A binder for this site on the nucleotidyltransferase from Thermoprotei faces a mixed chemical problem. The surface is made largely of loops, where oily side chains that favor burial lie beside acidic ones that need water or a polar partner.

The target sequence is: MSFTLEELAIVLGKLADYGVDFVVIGDTVVQLALKKKELEGDIDLFVIKPSVIVDEQVFIDISEKENWLYTTTEAGTPRLIARVDNKEIPIELYENIFDIYIPEEIISSAKSINVKGRKIRIIKPEEYLVLKAKQGVDIDKLASYIRDLKNIDHKLLIRTINLMPEEERKVIIHRLREAGLTF

The starting design, a helical minibinder of 63 residues, is: LEELEKKVEEILKNLPKVARKIIEKKVERAKKLSSGGNDEEYERFLRRIIRIYDKRKKHKKPF

In silico complex, binder last:
Amino acid sequence: MSFTLEELAIVLGKLADYGVDFVVIGDTVVQLALKKKELEGDIDLFVIKPSVIVDEQVFIDISEKENWLYTTTEAGTPRLIARVDNKEIPIELYENIFDIYIPEEIISSAKSINVKGRKIRIIKPEEYLVLKAKQGVDIDKLASYIRDLKNIDHKLLIRTINLMPEEERKVIIHRLREAGLTF
Amino acid sequence: LEELEKKVEEILKNLPKVARKIIEKKVERAKKLSSGGNDEEYERFLRRIIRIYDKRKKHKKPF
């Protein structure tokens, strides 16, 4: 299922209006950097507050007010199915827990972009590449994104790798090279 | 409740230091919220932690 930039702005704008403080992560980061007019897949958000684990009821309440569906991800965190006109747009909500980990520096330095009049915070494509390589899945997709992204900032990439846990860095580097990055 | 707390403590003992501290902070916040007498929410939180741990043990690709 695909959705537009207007629909992205509507959905994320509603969450922001309820006071949810979040940063866009996942495939949306690359799709926007590639300037796609139609976006595909789930919207993945890193939520700074309220806590998606401790304050889960906040998200249940939002879903009830907006007539969205409330469910869970495979990790057990909230998954909202937003309804915009006749489209259903899945939103996956995350925070740091167990092996789900995004260094605070990546979140705090997230850039702000304007999407159809909405200010949205989002990580950088290089940070997405590192985080995706950490997960170790969808390597074909990672390789495709690396081919399509122009002007990958290698200094940022290396800086991002150095923010990751030390024991993970060799595997991350290996996977990025396997996916076509030279460094 | 007591059984759930013991299970979460056992999970915490087996975690790397950074991951353990993150969960300890969430437990502390959940306890603070439940100090108003809402043990039901605290119990749901503990069960949620356990479910996430079990799923993360088996599956490593949430996004």

All structures and binding effects described here are computed, not measured. Each variant is made from, and compared with, the best design so far, called the template.

Would R29N+I49Q+I52W+Y53F be preferred over the template for engaging the target? No, the template is predicted to bind far better. In the template, binder R29 forms a salt bridge with target D55, while I52 on helix 3 rests against target G76, I97 and F98. Binder Y53 also meets F98, and I49 grazes it. The variant has no reliable pose. Lost charge pairing or crowding by tryptophan could be responsible, but the mutations cannot be separated.

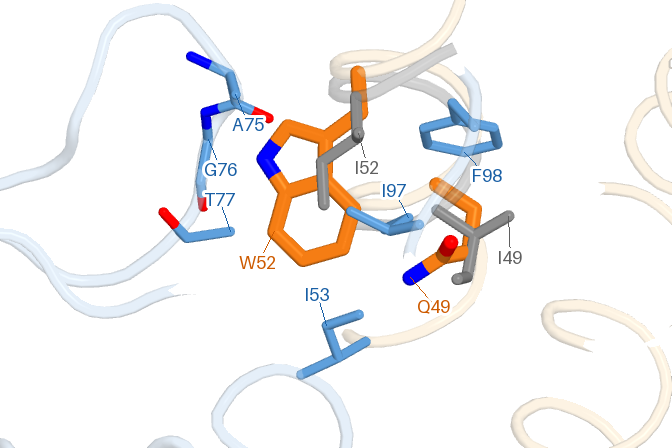
Binder I52W and I49Q are shown near target I53, G76, I97 and F98, with old side chains gray, new ones orange and target residues blue. Throughout, dashed lines are the polar contacts of just the one model drawn; the description keeps to bonds found in a majority of the models.

Does I11T+L15Q+I23L+Y53W make the binder bind better? No, predicted binding stays about the same, and the template is kept. All four binder positions touch target F98 before and after, although L23 lacks the old contact with target I97. Elsewhere, binder R56 leaves F98 and K60 reaches target V137. The residues around the F98 ring seem to tolerate some change in size and polarity.

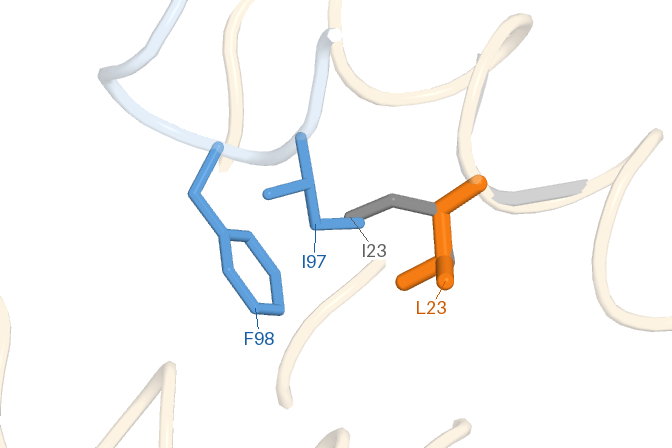
Binder I23L is shown beside target I97 and F98.

Does I11F+I52D+F63M render the binder less effective? Yes, it is predicted to be far less effective, with no dependable placement on the target. Originally, binder I11 touches target F98, and F63 lies against target I25 and Y94. Aspartate at binder position 52 would bring a charge against oily target I97 and F98, a plausible cost that this combination does not isolate.

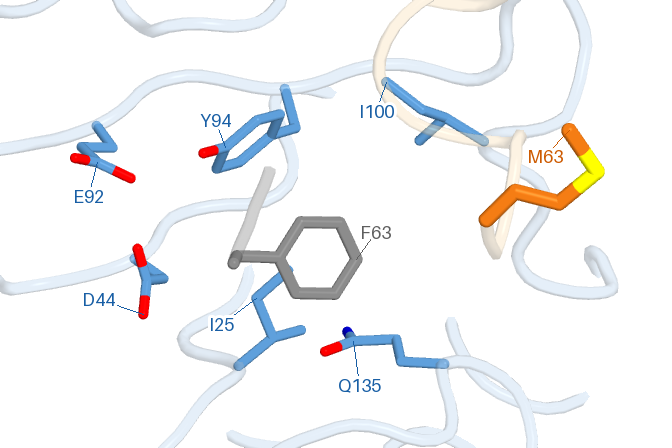
Binder F63M is shown near target I25, Y94 and Q135, with the variant laid onto the template's pose.

Would A19S+F45Y+I52M+F63L be preferred over the template? No, the template is expected to bind better. Its A19 skims target F98, its F45 covers target I53 and V54, and its I52 and F63 make further nonpolar contacts. The substitutions look chemically mild, yet the variant's pose is uncertain, so contacts cannot explain the decline.

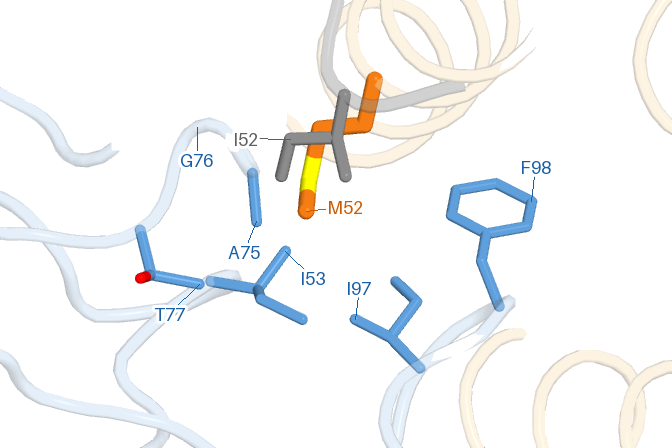
Binder I52M is shown among target I53, G76, I97 and F98.

Does A30G+L33V+R48M improve binding? No, modelled binding is about level, so the template stays. Binder positions 30 and 33 remain at the fringe of target V54. Binder M48 gives up arginine's salt bridge to target E56, but still touches target I53 and E56 and adds P78. Binder R44 takes over the salt bridge, and R51 hydrogen bonds to the backbone of target G76. Gains and losses may cancel.

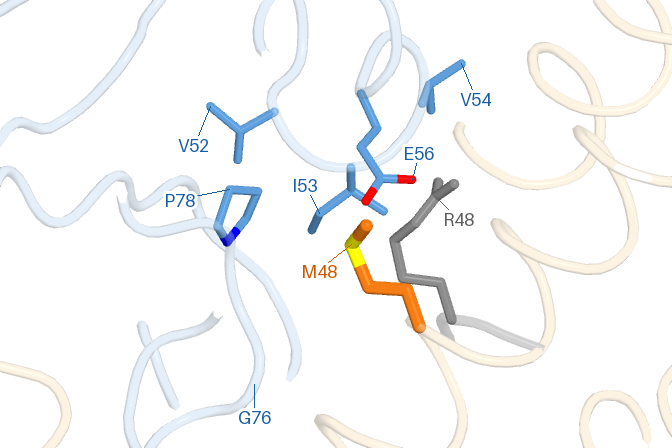
Binder R48M is shown with target I53, E56 and P78.

Does I23N make the binder less effective? No, it is predicted to be about equally effective, and is not carried forward. On helix 2, asparagine keeps isoleucine's contacts with target I97 and F98 and adds a hydrogen bond to the F98 backbone. The cost of taking an amide out of water may offset that bond, as may binder I52 losing touch with target G76 and I97.

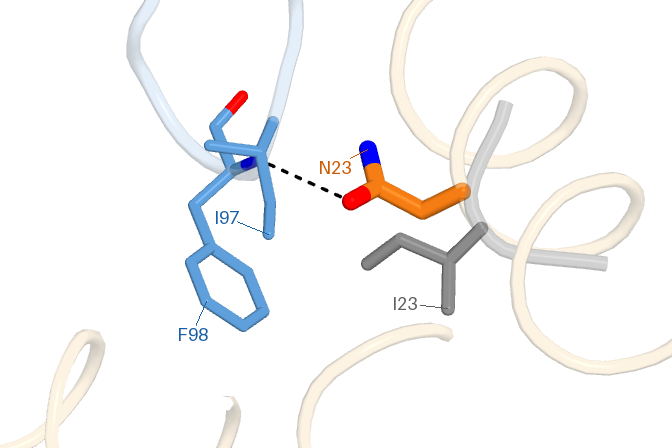
Binder I23N is shown next to target I97 and F98.

Would V18A+I22L+K26E be favored over the template? No, the template is far ahead in predicted binding. Binder V18 and I22 lie by target Y101, while K26 pairs with target E95 and hydrogen bonds to the N96 backbone. Glutamate would face E95 with a like charge and could not donate that bond. Repulsion is a reasonable inference, though the variant yields no trustworthy pose to check it.

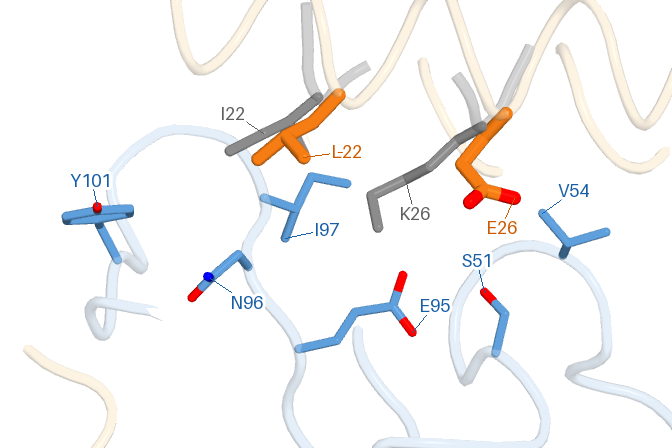
Binder K26E and I22L are shown near target V54, E95, N96 and Y101.

Does I11M+L33V+Y53M+R56G strengthen binding? No, computed binding is far worse, and no clear pose emerges. In the template, binder I11, Y53 and R56 all meet target F98, and R56 also pairs with target D99. Glycine removes that side chain and may loosen helix 3, although the other mutations could share the blame.

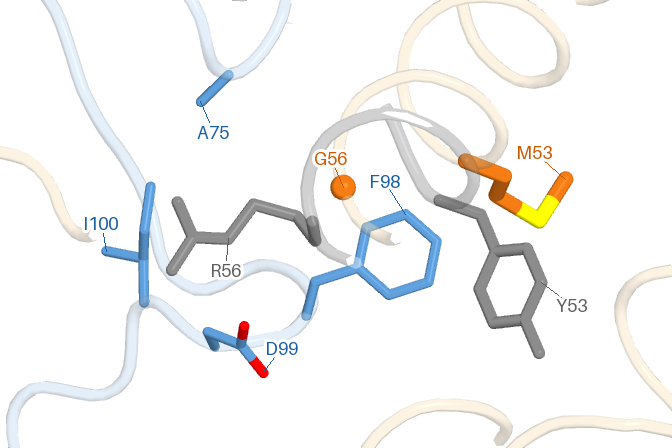
Binder R56G and Y53M are shown with target A75, F98, D99 and I100.

Does R29V+Y53I+P62M+F63H render the binder less effective? Yes, far less so in the prediction, which cannot place it reliably. Valine cannot keep binder R29's salt bridge to target D55. The other mutations alter binder Y53, beside target F98, and the terminal P62 and F63, beside target Y94. With several regions changed together, the cause remains open.

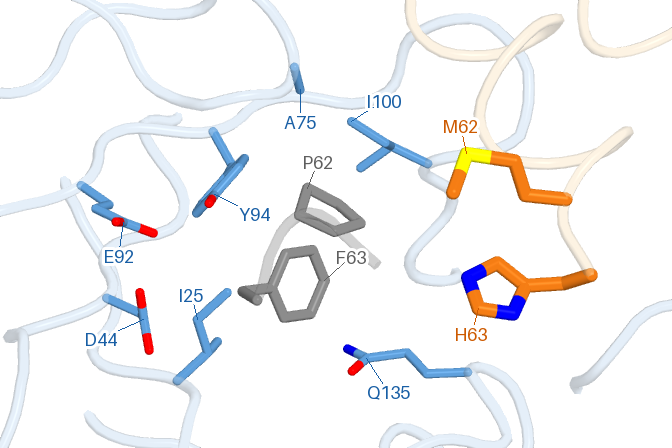
Binder F63H and P62M are shown near target I25, Y94, I100 and Q135, with the variant superimposed on the template's pose.

Would I23Y+F45W+R48T+R56I engage the target better than the template? No, the template is modelled to bind far better. Larger rings replace binder I23, against target I97 and F98, and binder F45, against target I53 and V54. The arginines that pair with target E56 and D99 also disappear. Crowding and lost charge pairing are both plausible, but the variant's placement is too uncertain to tell.

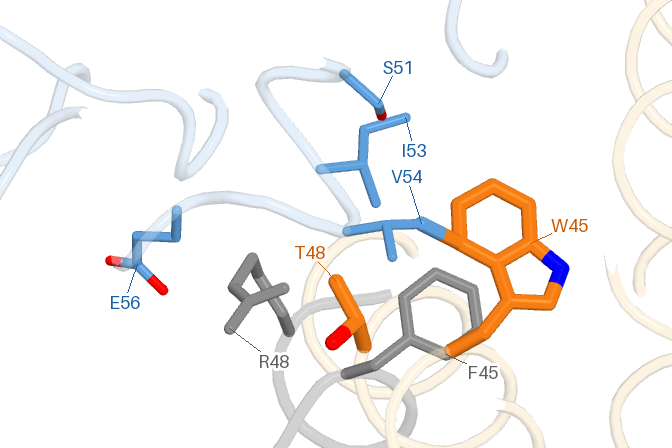
Binder R48T and F45W are shown beside target S51, I53, V54 and E56.

Does L15F+Y53I+F63Y make the binder bind better? No, it is predicted to bind far worse, without a settled pose. Binder L15 and Y53 normally flank target F98, and F63 meets target I25 and Y94. Both variants containing Y53I fare very poorly, whereas the one with Y53W holds level. Isoleucine may fit badly here, but it has not been tested alone.

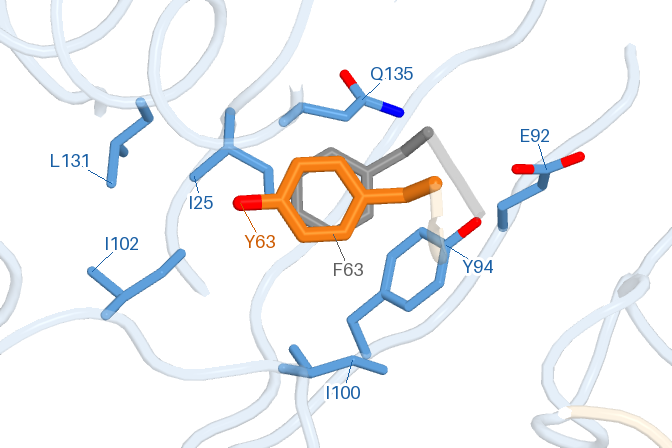
Binder F63Y is shown among target I25, Y94, I100 and Q135.

Does L15A+I22N+K26L+R56Q weaken the binder? No, expected binding is about equal, and the template stands. Binder A15 loses target F98, and N22 only brushes target N96 and Y101. The salt bridges to target E95 and D99 go too. In apparent compensation, binder L26 lies against target I53 and V54, and Q56 hydrogen bonds to the backbone of target I97 and D99. Neither positive charge seems indispensable when other contacts replace it.

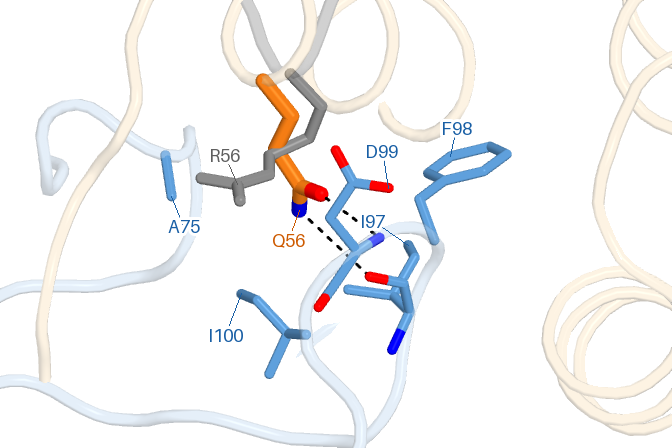
Binder R56Q is shown with target A75, I97, D99 and I100.

Would I11R+R29E+F63I be preferred over the template? No, the template is predicted to bind better. Binder R11 loses the contact with target F98. Binder E29 still touches target V54, but sets a negative charge near D55 where a salt bridge used to be. Binder I63 meets target L131 instead of I25 and Y94. Repulsion and poorer cover of F98 may both contribute.

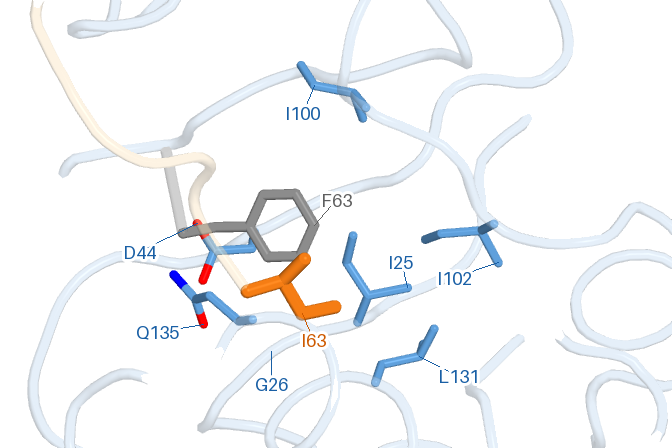
Binder F63I is shown near target I25, L131 and Q135.

Does I52F improve binding? No, predicted binding falls sharply, and the pose becomes unreliable. This single mutation shows that an oily side chain is not enough at binder position 52. Isoleucine fits against target G76, I97 and F98, and a larger, rigid ring probably cannot use the same space.

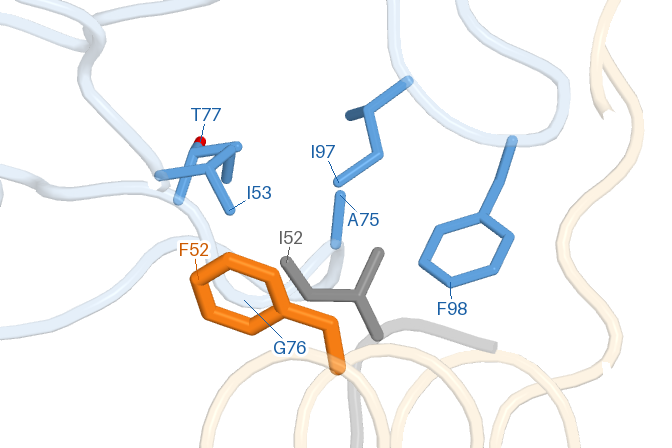
Binder I52F is shown among target I53, G76, I97 and F98.

Does K55I render the binder less effective? No, it is predicted to be more effective, and this variant becomes the template. On helix 3, lysine only skims target E74, A75 and G76, whereas isoleucine settles against A75. A nonpolar side chain probably suits alanine's methyl group better than a loosely engaged charge does. The gain comes even though binder F63 loses its contact with target Y94.

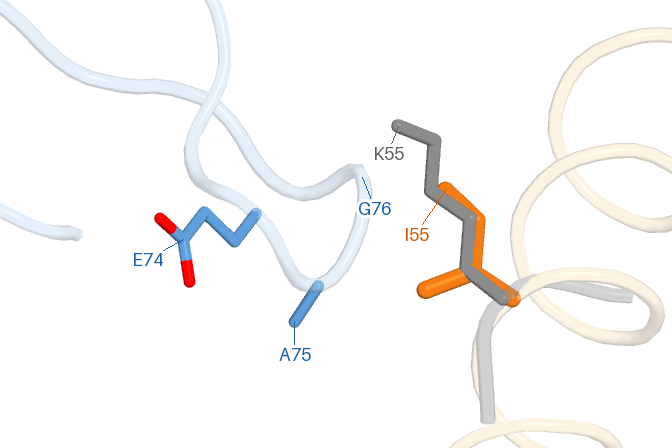
Binder K55I is shown beside target E74, A75 and G76.

Would I23Q+R56N+P62G be favored over the new template? No, the template is computed to bind better. Binder Q23 retains target I97 and F98, and position 62 is now marginal with either residue. Binder N56, however, loses arginine's salt bridge to target D99 and its close contact with F98 and I100. Asparagine may be too short to make the compensating backbone bonds seen with glutamine.

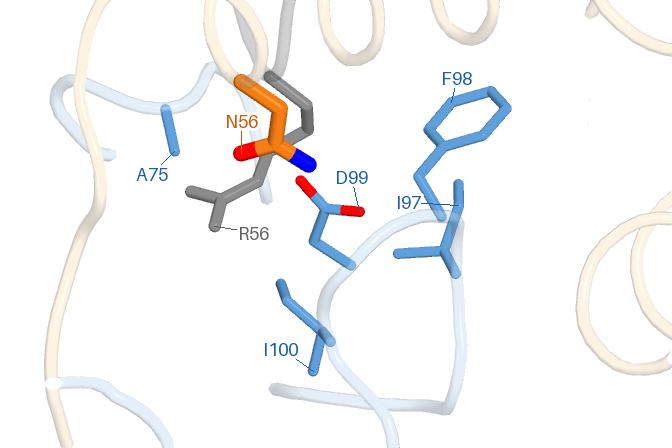
Binder R56N is shown near target I97, F98, D99 and I100.

Does I23V+S35A+F45A+P62G make the binder bind better? Yes, predicted binding goes up, and all four mutations enter the template. Binder V23 keeps target F98 but drops I97, A45 only grazes target I53 and V54, A35 makes no lasting contact, and G62 stays peripheral. Meanwhile, binder K26 gains close contact with target I53 and E95. Smaller side chains may let the helices settle differently, but the contacts do not clearly explain the gain.

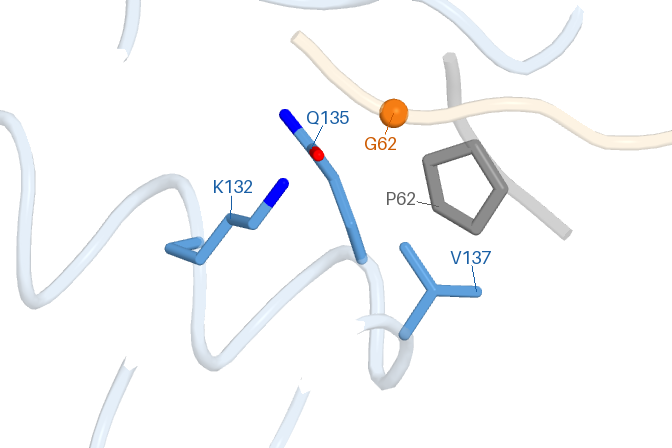
Binder P62G is shown near target K132, Q135 and V137, with the old binder laid onto the new pose.

Does K21R+L33K+R48M make the binder less effective? No, it is modelled as more effective and becomes the template. Binder position 21 stays off the interface, while K33 turns a glancing contact into a salt bridge with target D55. Binder M48 trades arginine's polar bonds to target I53 and E56 for a fit across V52, I53, E56 and P78, and binder R44 engages target E56 and Q57. R48M brings no net gain alongside A30G+L33V, so K33 may matter here, though no variant isolates it.

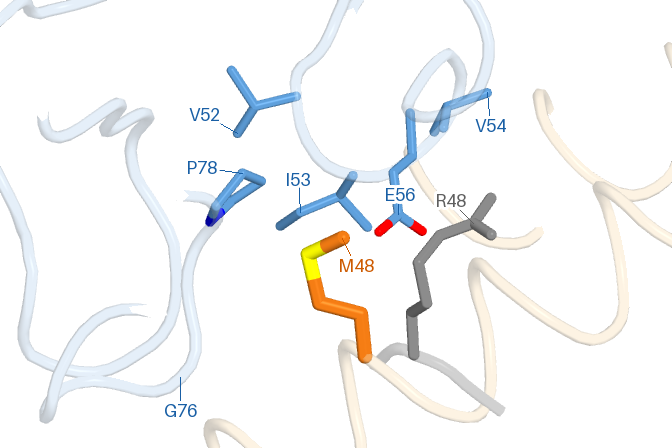
Binder R48M is shown against target V52, I53, E56 and P78.

The best design overall carries K21R+I23V+L33K+S35A+F45A+R48M+K55I+P62G. It has a confidently modelled interface and is predicted to bind far better than the start.

Its sequence is: LEELEKKVEEILKNLPKVARRIVEKKVERAKKKSAGGNDEEYERALRMIIRIYDIRKKHKKGF

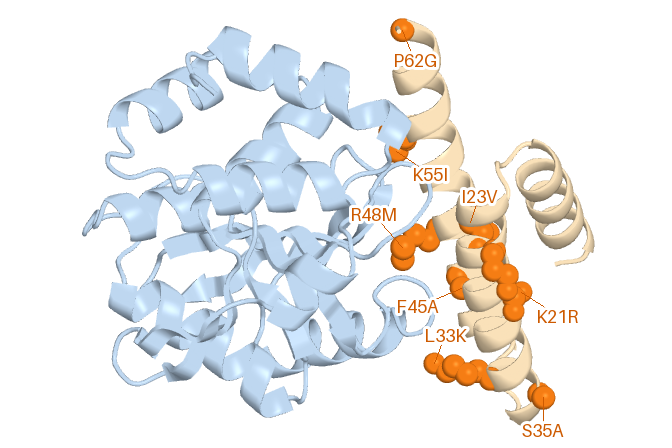
The whole final complex is shown with the target pale blue, the binder pale orange and the side chains that differ from the start as orange spheres.

The predictions favor a binder that surrounds target F98 with a mostly nonpolar surface, supplied here by binder I11, L15, V23, I49, I52 and Y53. Position 23 accepts several side chains, but position 52 appears to need isoleucine's shape: every variant that replaces it fares worse, including I52F alone. Isoleucine at binder position 55, against target A75, is the only gain traced to a single mutation. Binder A45 and M48 extend the nonpolar surface over target I53, while the binder's terminal residues drop out of the firm interface.

Around this center, the predictions favor positive side chains facing the target's acids: binder K26 with target E95, R29 and K33 with D55, R44 with E56, and R56 with D99. Neutral residues can serve at binder positions 26 and 56 when they make replacement contacts. The changes to avoid, mostly inferred from combined mutations, are acidic residues at binder positions 26 and 29, a charge or large ring at 52, isoleucine at 53, and side chains at 56 that can neither pair with target D99 nor bond to the nearby backbone.